Minibinder design against a DUF551 domain-containing protein

The target was a DUF551 domain-containing protein from the Rhizobium/Agrobacterium group.

Target sequence: MTDITKAAKKLIDCVEFDMNGAGGKGGNGGLLSDTTLRAAHDLRVIMSREAVSAWKTMDTAPRNGTVIQAWHTVHKCPISILWNEQGHDFNGETLHWFERSYTTVWPEHVFSHWMPLPSQPMTKGGAA

Starting binder sequence: NNPNGILSPAATRQMKRVIKKSLRLIEIMAEHQRHPELVSAERMERERQELRDLMAELKAILAQ

All structures and binding outcomes described here were computed, and experiments would be needed to confirm them.

1. The first candidate, M55E, came out behind the starting design in the prediction. On the binder's second helix, M55 had rested against target I12, E16 and M19. Glutamate gave up that packing and brought a negative charge close to target E16, so both lost hydrophobic contact and repulsion may have contributed. The starting design remained the template, the design on which further edits were made.

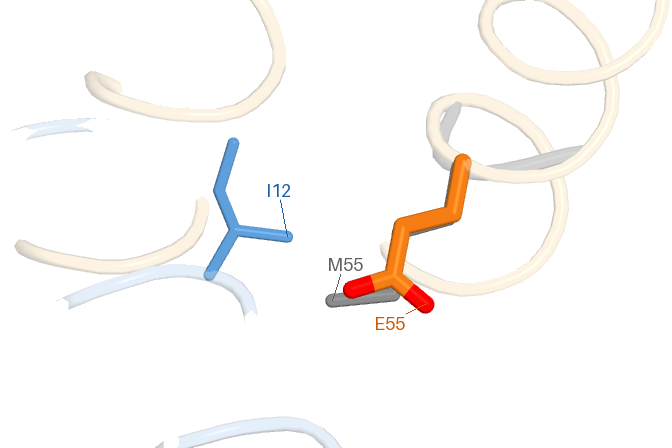
M55E near target I12, with the old binder laid onto the new pose, the old side chain gray, the new one orange and the target residue blue. Dashes in these pictures mark polar contacts in a single prediction; the text counts only contacts that most of the models share.

2. L23V made a far poorer predicted binder than the template. Binder L23, on the first helix, had nestled against target L11, A40 and R44, whereas the valine candidate could not be placed reliably on the target. Valine is shorter and less favorable in a helix, so it probably filled this site less well. Leucine was retained.

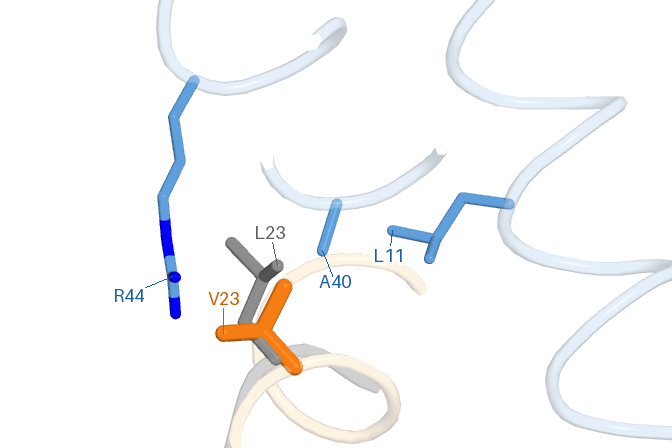
L23V with target L11, A40 and R44, the candidate overlaid on the earlier design's pose.

3. The candidate combining N1L, E27D and Q33V underperformed heavily in silico. Binder N1, in a loop, had no stable contact, but on the first helix E27 had formed a salt bridge with target R44, and Q33 a hydrogen bond to the backbone of target L32. Aspartate has less reach than glutamate, and a valine side chain cannot hydrogen-bond. No dependable pose emerged, and the loss could not be assigned to one edit. All three were dropped.

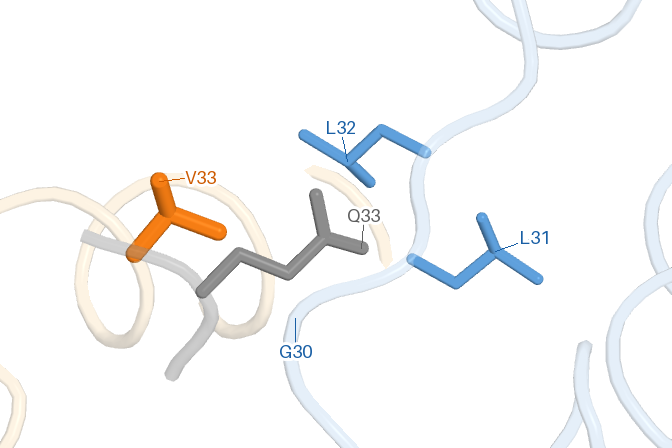
Q33V beside target G30, L31 and L32.

4. With I19R, the binder fell far behind the template in the prediction. I19, on its first helix, had lain against target A8 and L43, and the edit left the binding pose uncertain. A long, charged side chain probably suited this nonpolar patch poorly, since burying a charge without a partner is costly. The template kept isoleucine.

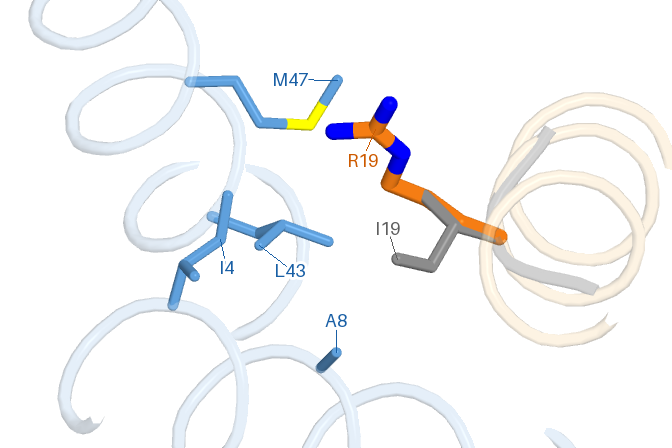
I19R among target I4, A8, L43 and M47, the candidate overlaid on the earlier design's pose.

5. E27S, A41P and M55I together outperformed the template in silico. Binder S27 lost the salt bridge to target R44, and position 41, in the second helix, made no lasting contact as either residue. Binder I55 still touched target I12 and E16 but no longer M19. Elsewhere, binder M15 gained packing against target A8, and binder R52 a hydrogen bond to target N20. The benefit may therefore have been indirect, though no single edit could be credited. This candidate became the template.

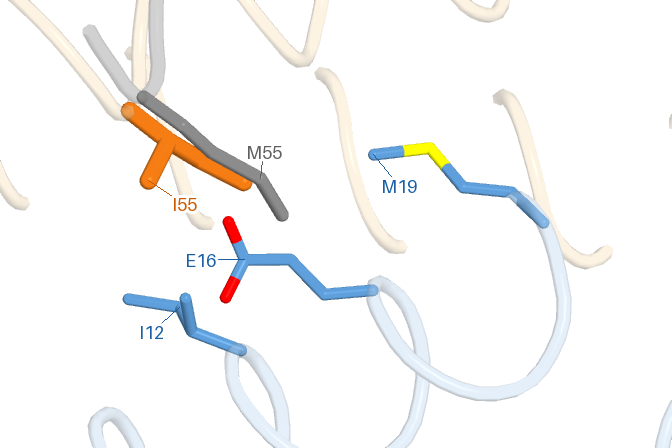
M55I with target I12, E16 and M19.

6. R24A came out about level with the template in the prediction. Neither arginine nor alanine at this first-helix position held a contact with the target, which suggested that the long, charged side chain added little to the interface. The edit was not carried forward.

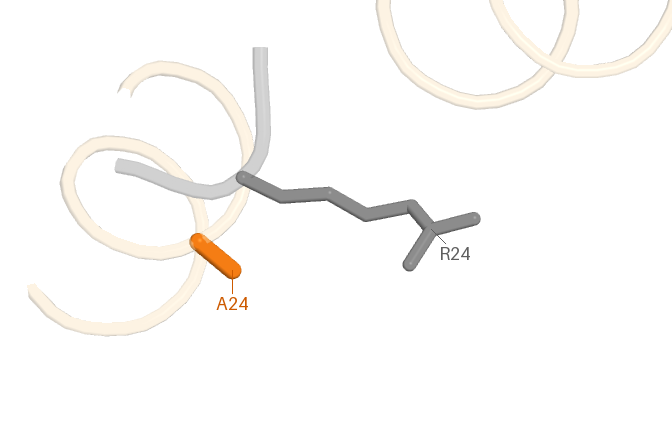
R24A, with no target residue near enough to be drawn.

7. Combining S22N, L23F and R48F gave a much poorer predicted binder. In the template's first helix, S22 had touched target L11, and L23 target L11 and A40, while R48 in its second helix had leaned on target M19. The candidate had no trustworthy pose. Larger side chains at 22 and 23 may have crowded the surface around target L11, but their effects could not be separated from that of R48F. The template was unchanged.

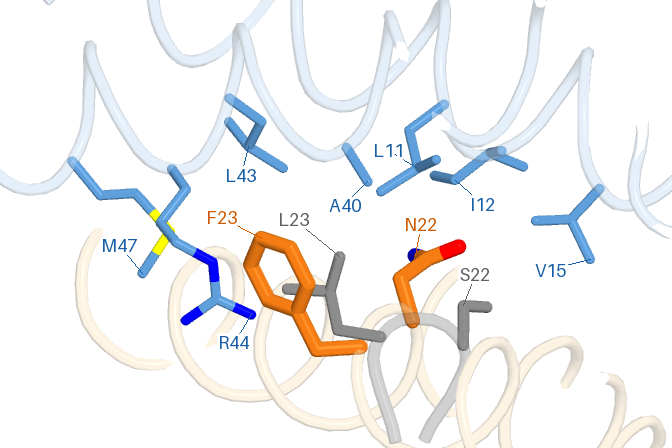
L23F and S22N with target L11, I12, V15, A40, L43, R44 and M47.

8. The H35Y candidate performed much like the template in silico. This binder loop position had no persistent contact with the target before or after the edit, so exchanging one aromatic ring for another apparently mattered little. Histidine stayed.

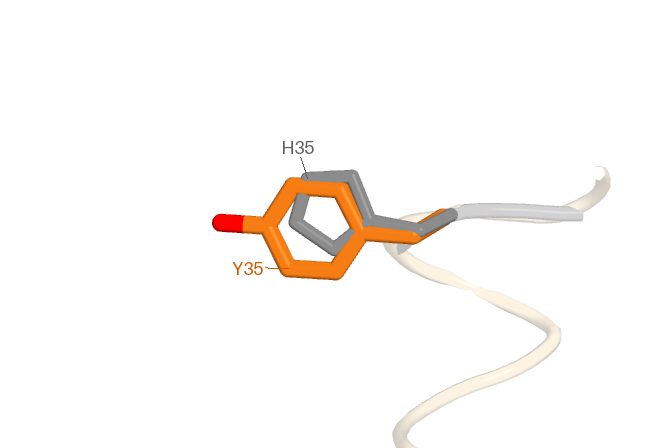
H35Y, with the old binder laid onto the new pose and no target residue close enough to show.

9. I6N, K21R and P41A left predicted binding about the same. Binder N6, in a loop, only grazed target M1, where isoleucine had made no stable contact. Binder positions 21 and 41, on the first and second helices, stayed out of the interface. Restoring alanine at 41 without an evident cost hinted that proline was dispensable, although the other edits could have masked an effect. None was adopted.

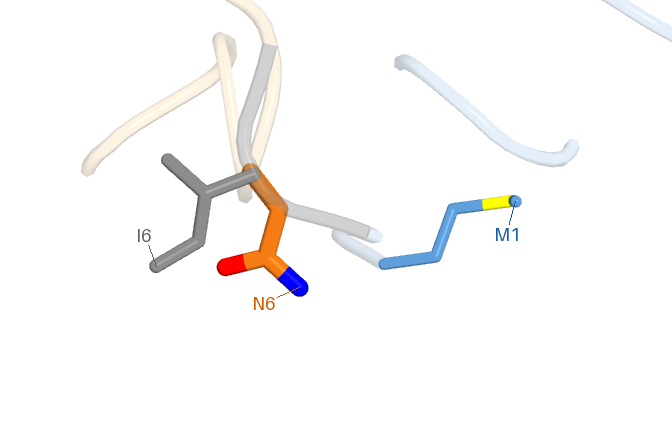
I6N near target M1, with the old binder laid onto the new pose.

10. The candidate carrying V18I, A30M and K59H came out far behind in the prediction. On the binder's first helix, V18 had packed against target I12 and A30 had brushed target L32. On its second, K59 had formed a salt bridge with target E16. Added bulk at 18 or 30 could have disturbed the fit, and a mostly neutral histidine would replace lysine's charge poorly. Without a reliable pose these remained possibilities, and the edits were discarded.

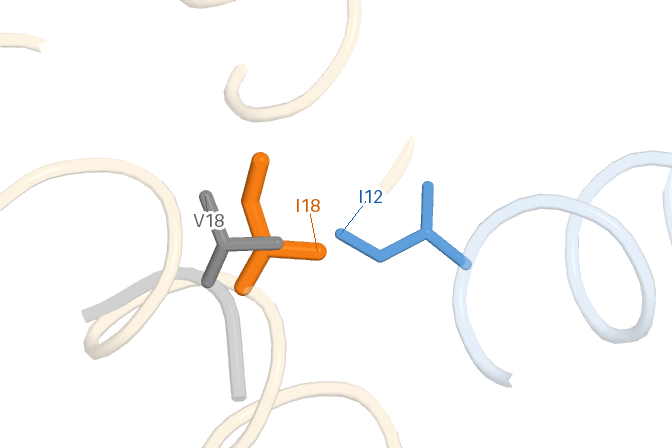
V18I next to target I12.

11. R43Q outperformed the template by a wide margin in silico. Neither residue at this second-helix position made a steady contact, yet the binder shifted on the target. Binder M15 moved from target A8 to I4, and binder K16 gained packing against target M47 and a salt bridge with target E50. Meanwhile, binder V18 and I19 lost their contacts with target I12 and A8, respectively. The new seating may have accounted for the gain, but the contacts did not explain how the edit produced it. This candidate became the template.

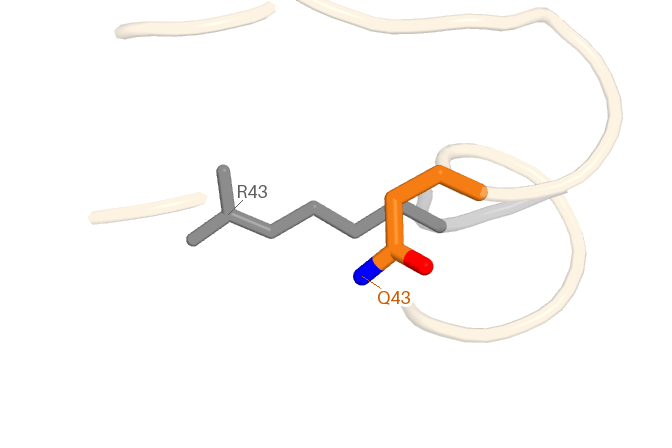
R43Q, with the old binder laid onto the new pose and no target residue within drawing range.

12. K16W, I55L and K59W together produced a poorer predicted binder. On the binder's first helix, W16 spread over target I4, M47, E50 and A51 but lacked lysine's salt bridge to E50. Binder W59 touched target K9 and I12 and lost the bridge to E16, while binder L55 kept isoleucine's contacts with target I12 and V15. In addition, binder I6 met target W55 and P78, and binder L7 made a backbone hydrogen bond to target W55. The added contacts perhaps failed to repay the lost charge pairs, and the template stood.

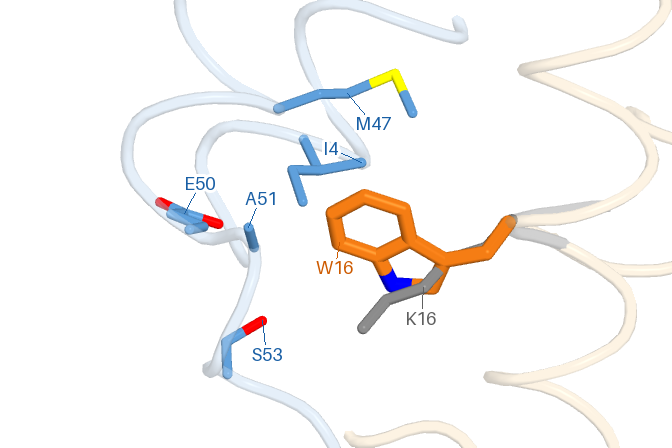
K16W with target I4, M47, E50, A51 and S53, the old binder laid onto the new pose.

13. With Q14E, P36A and I61V, the candidate roughly tied with the template in the prediction. The edits lay in the binder's first helix, a loop and the second helix, respectively. None of these positions engaged the target steadily in either design, consistent with the unchanged outcome. The edits were not kept.

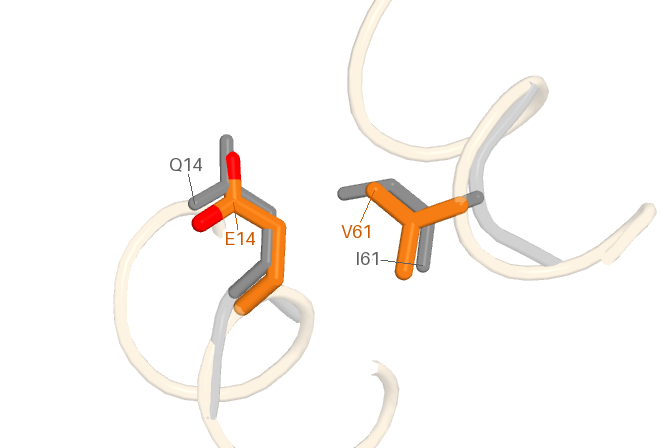
Q14E and I61V, with no target residue close enough to appear.

14. The combination of K16D, I26L and S27Q, all on the first helix, greatly underperformed the template in silico. Binder D16 lost the salt bridge to target E50 and only skimmed M47. Binder L26 kept target L32 but traded L11 and A40 for L37, and binder Q27 lost the hydrogen bond that serine had made to target R44 in this template. The pose moved as well: binder L7 gained target I4 and binder M15 gained target A8 and L43, while binder K20, L23 and Q33 lost their packing against target M47, L43 and L31, respectively. Any of the edits could have contributed, and all were set aside.

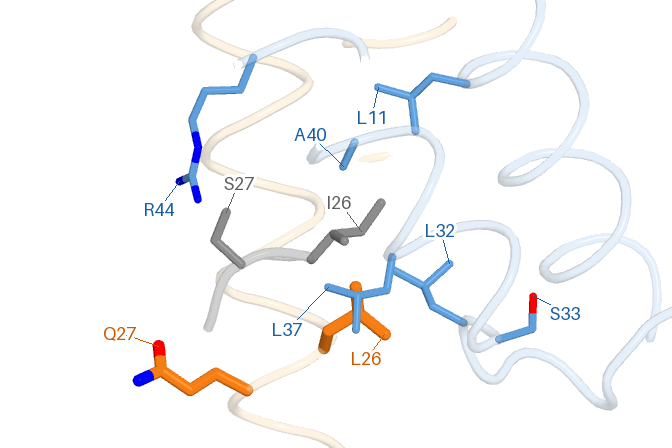
I26L and S27Q with target L11, L32, S33, L37, A40 and R44.

15. A56E made little difference to predicted binding. On the binder's second helix, alanine had no regular target contact, and glutamate placed a like charge near target E16. Unlike M55E next door, this edit removed no packing, which suggested that a nearby negative charge alone need not be costly. The template kept alanine.

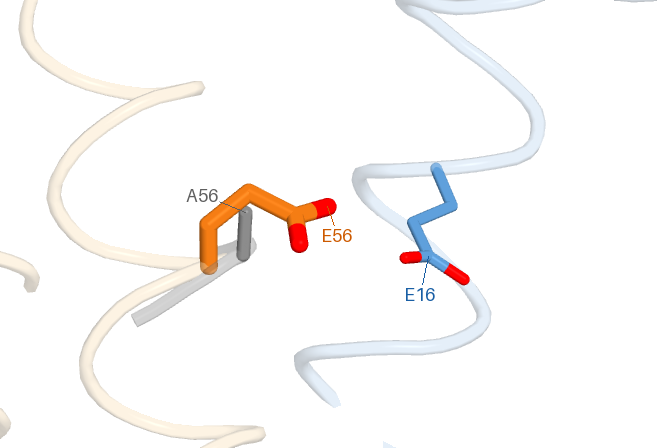
A56E near target E16.

16. The I55H candidate was about on a par with the template in silico. Histidine preserved isoleucine's contacts with target I12 and V15 and also reached target L11. Its largely uncharged ring apparently covered this patch adequately, as glutamate had not in the starting design. Isoleucine was retained.

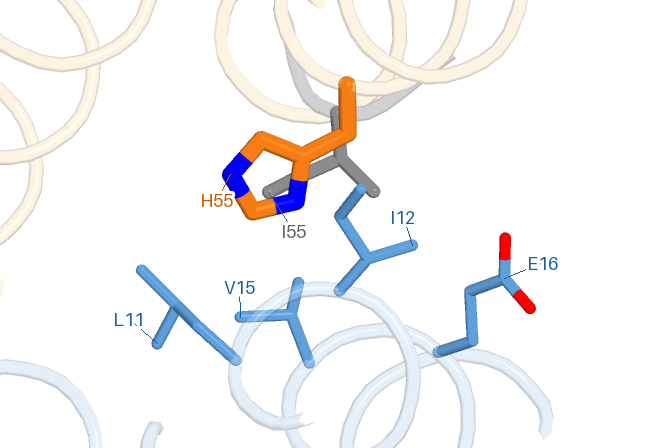
I55H with target L11, I12, V15 and E16.

17. K16I came out behind the template in the prediction. Isoleucine still lay against target M47 but could not form the salt bridge with target E50. Binder L7 gained a backbone hydrogen bond to target W55, and binder S8 and P9 met target W71 and W55, respectively, without making up the difference. As a lone edit, this gave the clearest indication that lysine's charge pairing mattered. It was not adopted.

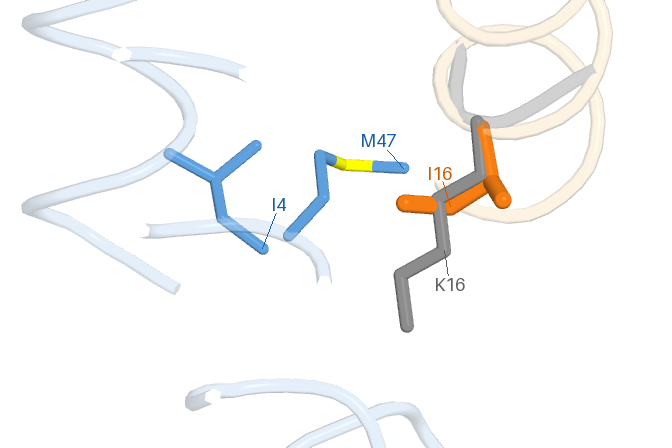
K16I with target I4 and M47, the old binder laid onto the new pose.

The best design overall was candidate 11, which carried E27S, A41P, R43Q and M55I. It was a far better predicted binder than the starting design, and its interface was modelled with confidence.

Final binder sequence: NNPNGILSPAATRQMKRVIKKSLRLISIMAEHQRHPELVSPEQMERERQELRDLIAELKAILAQ

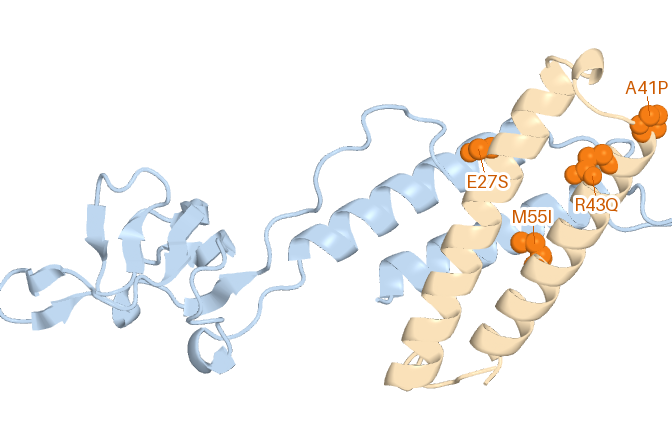
The whole final complex, with the target pale blue, the binder pale orange and the side chains that differ from the start as orange spheres.

The predictions favored a hydrophobic face spanning both binder helices. On the first, I19 met target L43 and M47, L23 met target A40, L43 and R44, and I26 met target L11, L32 and A40. On the second, L51, I55 and L58 together covered target I12 and V15. Aliphatic side chains suited these sites, although position 55 also tolerated histidine. Around this face, the predictions favored lysine at binder position 16, opposite target E50. The best design also paired binder K59 with target E16, binder S27 with target R44, and binder Q33 with the backbone of target L32, though none of those positions was edited alone. Glutamine was strongly preferred to arginine at binder position 43, despite making no stable contact.

The computed outcomes argued against arginine at binder position 19, valine at 23, glutamate at 55, and trading the charge of K16 for a hydrophobic side chain. Added bulk at 18, 22, 23 or 30 also deserved caution, though it was tried only in combinations. Overall, the predictions favored keeping the aliphatic packing and its flanking polar pairs intact over simply touching more of the target.